# Nanobody design against a Flavobacteriales sigma-70 region 2 protein

The target was the RNA polymerase sigma-70 region 2 domain-containing protein from a Flavobacteriales bacterium.

Target sequence: MSDQELLEGLRAHDRKVVERVYELVRPGLIKYVRDNSGTRDEALDIIQEAMLVAYLHITGPDFALTSALGTYVQGIGRNLWLKHLERYKKRYTPESHLRRSDNEA

Starting nanobody, numbered sequentially: EVQLVESGGGLVQPGGSLRLSCAASGYDFMFLNVGWYRQAPGKGREFVAAIKASGGTNYADSVKGRFTISRDNSKNTVYLQMNSLRAEDTAVYYCAAELVTLRGWEYWGQGTQVTVSS

Modelled complex:
């Protein structure tokens, strides 16, 4: 599947394309996070965040790839992990986030 | 925009089982963390279980071993299998969701009643 087909599929909410992009970036991001003080579960969370951020960027009508799509998404994931190491390793957990939503109402 | 619709509530005897469903509409289901909360009359809303977009699960201590949360991304649906139900499980059960990059609740269903009585 070409990068243009992947881009078009993401814009069209094609589940097969989203799964294909996920599989493209999964091994590299798991390795990166585990090599940099993280767990496999934390890597899986980062991949989901990276996919969403990438999706929001590329669904704009003027977006154009200057690299392979997998490379683009992987870069997002690495940056999110570095920010996680600086900001969240002491305070944030996904369960705490969901449980605290009642308190913010 | 995400809309959540719960179903599967009802009346059940102690020791019985129910399966709740939370159907999500919208293209972003696979980026949602989804959870279940419950509220008994006169009480605050309490956490029951959650499943992350990445697949990780978490449960309140009071339901561990009895309830199982799961998701089916092909159906945009999260399930809560409730076994060995007790009177104290009687409540309105709410499905809640958040995008993986946001904090806090953004999306809530209208709730489904679960009543456990003889």
């Amino acid at each position: 599947m070409s990068d243009q087909e992947l881009l078009e599929g993401l814009r069209a909410h094609d589940r097969k394309v989203v799964e294909r992009v996920y599989e493209l970036v999964r091994p590299g991001l798991i390795k990166y996070v585990r090599d940099n003080s993280g767990t496999r579960d934390e890597a899986l969370d980062i991949i989901q965040e990276a996919m969403l951020v990438a999706y929001l960027h590329i669904t704009g009508p003027d977006f154009a790839l200057t690299s392979a799509l997998g490379t683009y998404v992987q870069g997002i994931g690495r940056n999110l992990w570095l920010k996680h190491l600086e900001r969240y390793k002491k305070r944030y957990t996904p369960e705490s986030h969901l449980r605290r939503s009642d308190n913010e109402a | 925009e995400v809309q959540l619709v719960e179903s599967g509530g009802g009346l059940v005897q102690p020791g019985g089982s129910l399966r709740l469903s939370c159907a999500a509409s919208g293209y972003d289901f696979m980026f949602l963390n989804v959870g279940w909360y419950r509220q008994a009359p006169g009480k605050g809303r309490e956490f029951v279980a959650a499943i992350k977009a990445s697949g990780g699960t978490n449960y309140a201590d009071s339901v561990k071993g009895r309830f199982t949360i799961s998701r089916d991304n092909s159906k945009n649906t999260v399930y809560l299998q409730m076994n060995s139900l007790r009177a104290e499980d009687t409540a309105v059960y709410y499905c809640a969701a958040e995008l993986v990059t946001l904090r806090g609740w953004e999306y809530w269903g209208q709730g489904t009643q679960v009543t456990v009585s003889s």

All structures and binding effects described here were computed, not measured.

## Positions across the three CDRs

Round 1 made the replacement D28T in the binder's CDR1, which ranked higher than the starting design and was kept. Neither aspartate nor threonine held a steady contact with the target. Removing a negative charge may have suited this rather acidic protein, but the contacts did not explain the gain.

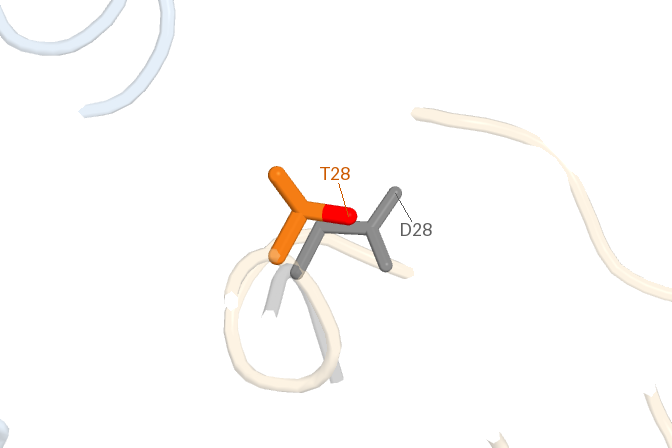
D28T, with no target residue near enough to draw; close-ups show the old side chain in gray, the new one in orange and target residues in blue. Throughout, dashed lines are the polar contacts of just the one model drawn; the text goes by what most predictions agree on, which may be fewer bonds.

N58I in CDR2, tried in round 2, was predicted to strengthen binding and was carried forward. The asparagine had only grazed target E95 and R99, whereas isoleucine rested against E95. Its nonpolar side chain plausibly made a better partner for the carbon portion of that glutamate.

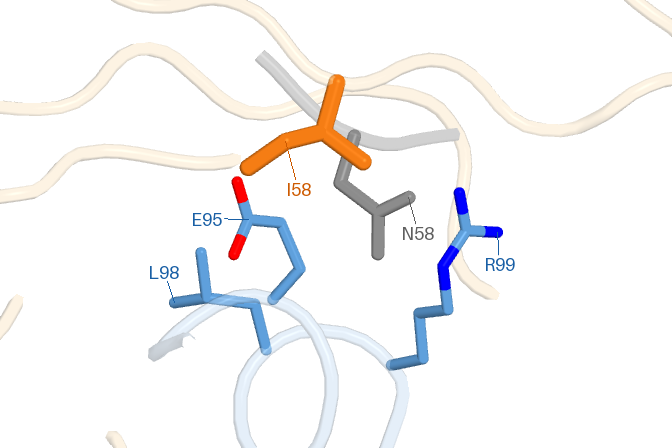
N58I with target E95, L98 and R99.

In round 3, A53L in CDR2 scored far below the best design so far and was dropped. The alanine's methyl group had sat against Q48 on a target helix. With leucine, the complex could not be modelled reliably, suggesting little room for a larger side chain.

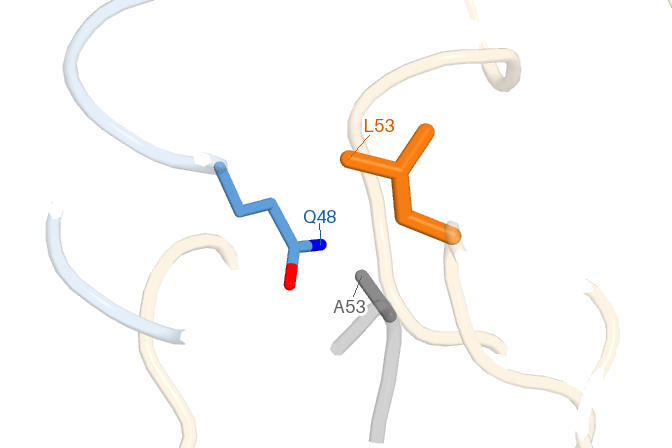
A53L with target Q48.

Round 4 introduced L102Q in CDR3, which was predicted to be beneficial, making D28T/N58I/L102Q the best design so far. Neither residue engaged the target steadily, and neighboring binder T101 lost its contact with target E49. Glutamine may suit an exposed position better than leucine, though no new contact accounted for the improvement.

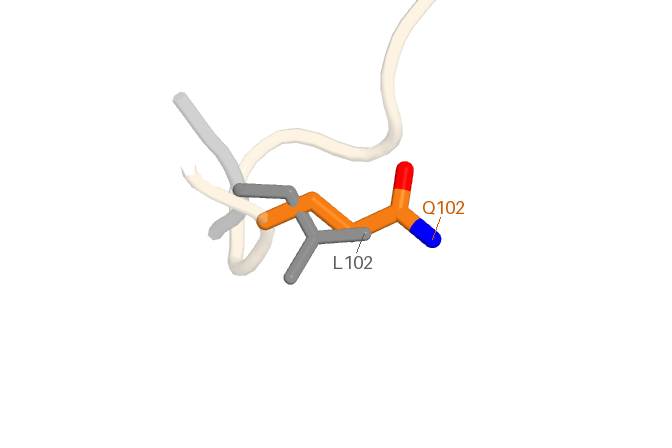
L102Q, with no target residue near enough to draw.

K52Y in CDR2 ranked far lower in round 5 and was discarded. The lysine had lain against target D45 and formed a salt bridge with it, while tyrosine touched target P94 instead. A neutral ring cannot pair with a carboxylate as a positive charge does, which probably explained the loss.

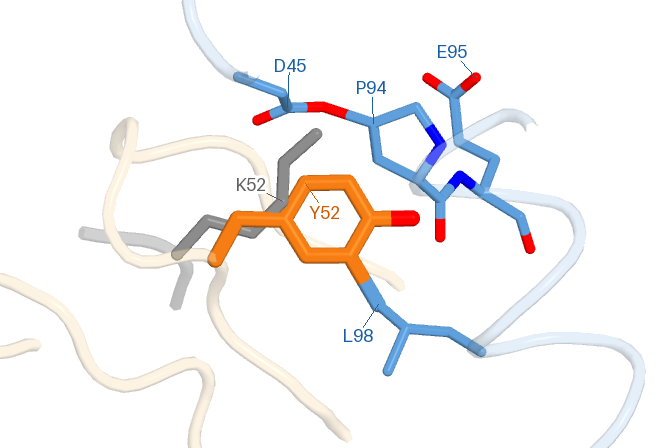
K52Y with target D45, P94, E95 and L98.

## CDR3 and the surface around target L52

Round 6 tested L99N, which was predicted to weaken binding greatly and was not kept. Like the leucine, asparagine reached target L52, but binder T101 lost its hold on that same residue. A polar amide was probably a poor cover for this hydrophobic patch, even while it remained in contact.

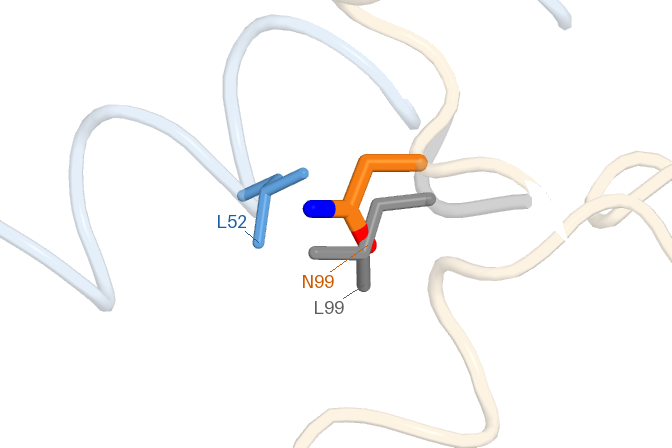
L99N with target L52.

The charge reversal E98K, in round 7, was predicted to be neutral, so the binder retained E98. Neither side chain made a lasting target contact, consistent with a position where charge mattered little.

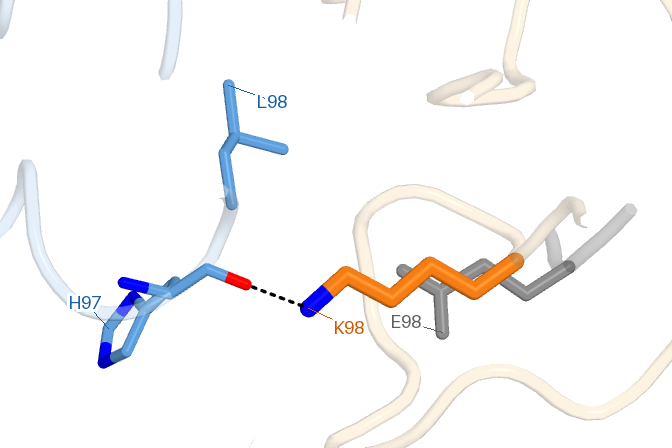
E98K with target H97 and L98.

In round 8, V100T scored far below the best design so far and was rejected. Valine had nestled among target Q48, E49 and L52; threonine lost Q48 and only brushed E49 and L52. The two side chains are similar in shape, so exchanging a methyl for a hydroxyl probably spoiled a close nonpolar fit.

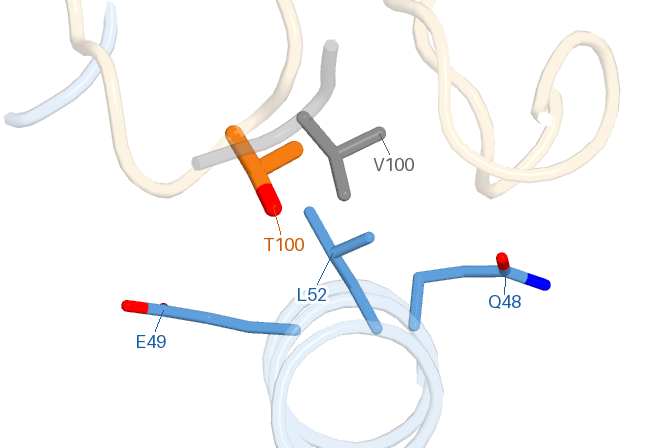
V100T with target Q48, E49 and L52.

## CDR1 and the loop at target H13

Y27H ranked about level with the best design so far in round 9 and was not adopted. Histidine preserved the tyrosine's contact with target H13, and binder T101 regained its contact with target E49. Either aromatic ring seemed adequate beside this loop.

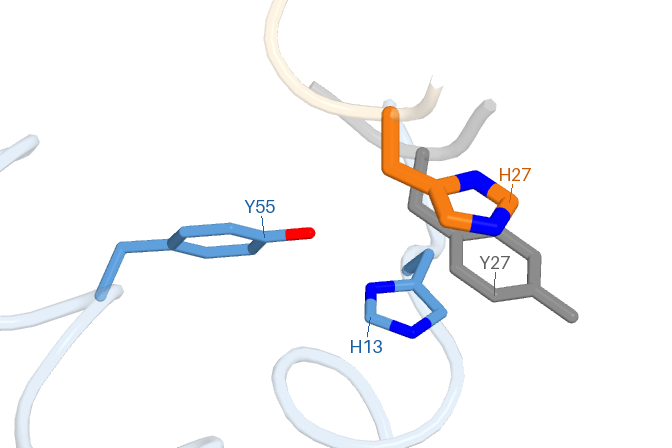
Y27H with target H13 and Y55.

## The helix carrying target D45, Q48 and L52

Round 10 brought A53Q, which was predicted to be strongly deleterious and was dropped. Where alanine had met target Q48, glutamine left no trustworthy binding pose. A polar side chain thus fared as leucine had, pointing to size more than polarity.

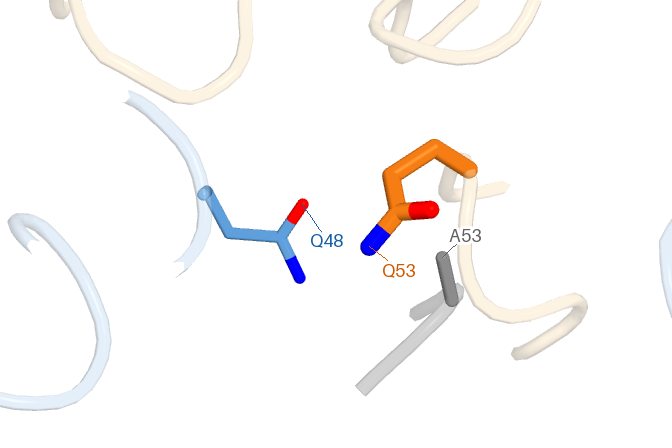
A53Q with target Q48.

S54F in CDR2, the replacement in round 11, ranked far lower and was set aside. Serine had touched target L44 and D45 and hydrogen-bonded to D45. Phenylalanine instead lay against target V18, Y22 and Q48, with a backbone hydrogen bond to Q48, and binder T101 picked up target E49. However, binder K52 no longer packed against D45, and the new contacts apparently could not make up for the weakened hold on that aspartate.

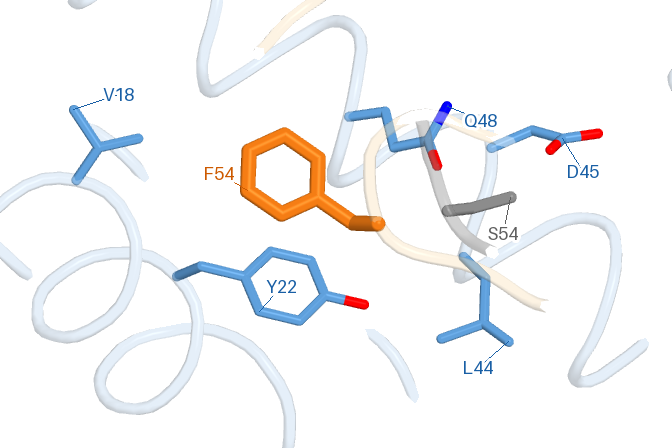
S54F with target V18, Y22, L44, D45 and Q48.

In round 12, S54T scored below the best design so far, though less severely, and serine stayed. Threonine touched target L44 and Q48, while binder M30 gained a backbone hydrogen bond to Q48 and binder F31 also reached it. Yet the hydrogen bond to D45 and K52's packing against D45 were again lost. Keeping a hydroxyl was not enough, perhaps because the added methyl changed its position.

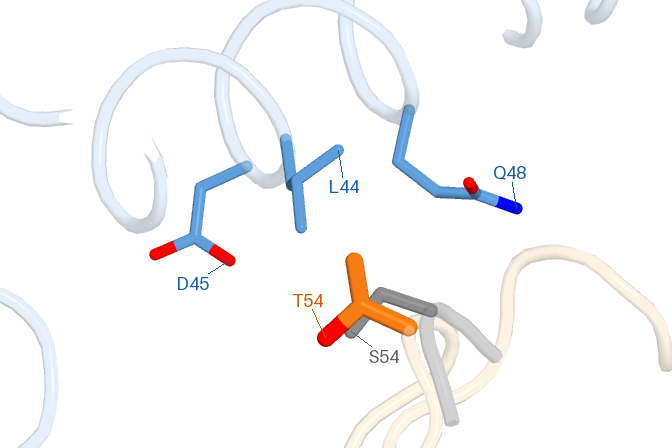
S54T with target L44, D45 and Q48.

V100L in CDR3 was predicted to weaken binding sharply in round 13 and was discarded. Leucine kept the valine's contacts with target Q48 and E49 but lost L52. Together with V100T, this suggested that the site required both valine's compact shape and its nonpolar character.

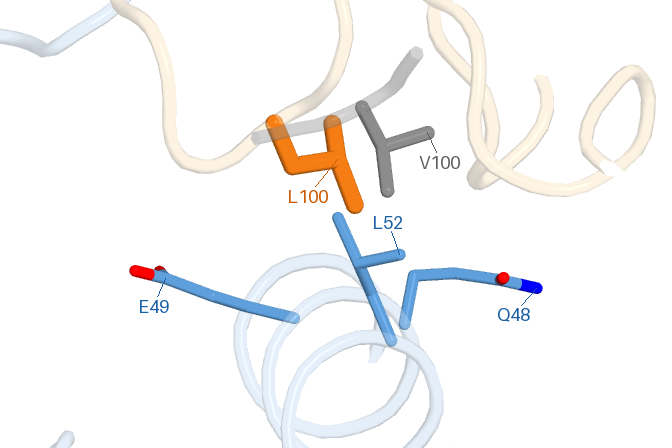
V100L with target Q48, E49 and L52.

Round 14 tried A53P, which ranked far lower and was not retained. Proline still met target Q48, but adjacent binder S54 lost its packing against target D45. Although fairly small, proline is bulkier than alanine and constrains the backbone, which may have disturbed the fit of CDR2.

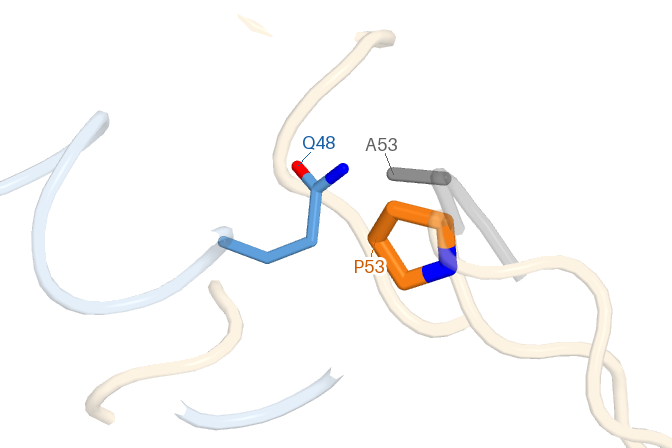
A53P with target Q48.

A53H followed in round 15, scored far below the best design so far and was rejected. No dependable pose emerged, in keeping with a ring too large for the space alanine had occupied beside target Q48.

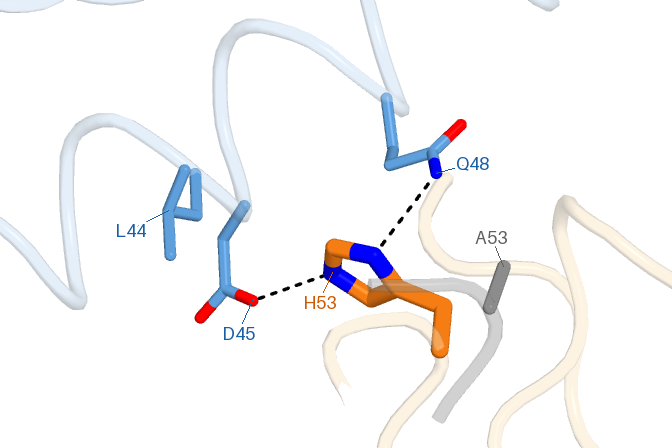
A53H with target L44, D45 and Q48.

In round 16, A53F was predicted to be highly deleterious and was dropped. Phenylalanine reached target Y22 and M51 as well as Q48, but the nanobody shifted. Binder Y27, T28 and M30 gained contacts with target Y55, L52 and H13, respectively. Meanwhile, M30 left target R15, and binder K52 lost both its packing and its salt bridge with target D45. The ring apparently fitted only by displacing the binder from a more favorable position.

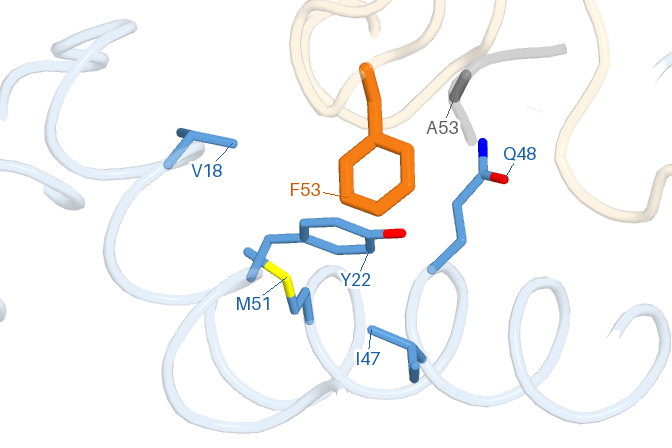
A53F with target V18, Y22, I47, Q48 and M51.

Round 17 made the replacement F31I in CDR1, which ranked far lower and was not kept. Phenylalanine had spanned a hydrophobic patch formed by target V18, M51, L52 and Y55. Isoleucine gave no reliable model of the complex, perhaps because its smaller, branched side chain could not cover that surface.

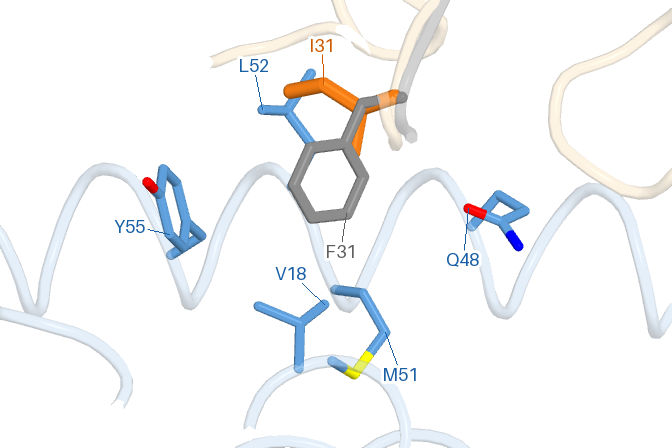
F31I laid onto the earlier design's pose, with target V18, Q48, M51, L52 and Y55.

## The resulting design and the target's preferences

The best design overall was D28T/N58I/L102Q, which ranked far higher than the starting nanobody and had a confidently predicted interface.

Final sequence: EVQLVESGGGLVQPGGSLRLSCAASGYTFMFLNVGWYRQAPGKGREFVAAIKASGGTIYADSVKGRFTISRDNSKNTVYLQMNSLRAEDTAVYYCAAELVTQRGWEYWGQGTQVTVSS

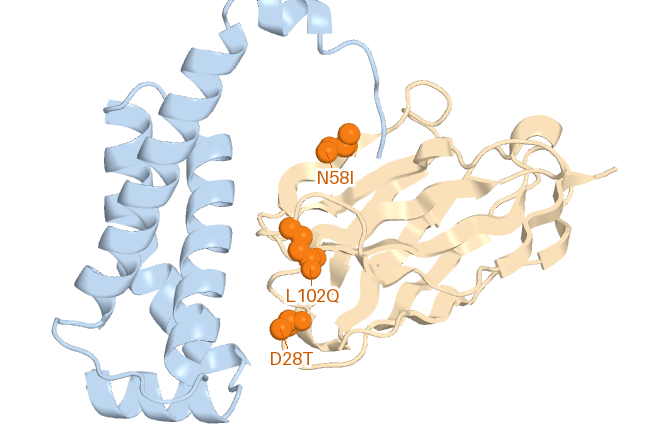
The final complex, with the target in pale blue, the binder in pale orange and side chains that differ from the start as orange spheres.

The predictions favored a binder closely fitted to the target helix running from L44 to Y55. At its acidic end, target D45 was best served by a positive charge at binder position 52 and a hydrogen-bonding serine at 54. Between them, alanine at 53 outranked every alternative tried against target Q48.

The hydrophobic surface around target L52 favored a broad aromatic ring at binder position 31, a nonpolar leucine at 99 and a compact valine at 100, with T101 alongside. Binder M30 lay against target R15, V18 and E19, but neither M30 nor T101 was varied. Position 27 accepted tyrosine or histidine beside target H13, and position 98 tolerated either charge.

The predicted gains came from outside this core: threonine at binder position 28, isoleucine at 58 against target E95, and glutamine at 102. The predictions favored further exploration of such peripheral sites, while avoiding extra bulk at 53, 54 or 100, polar side chains at 99 or 100, loss of the ring at 31, and any replacement that loosened the hold on target D45.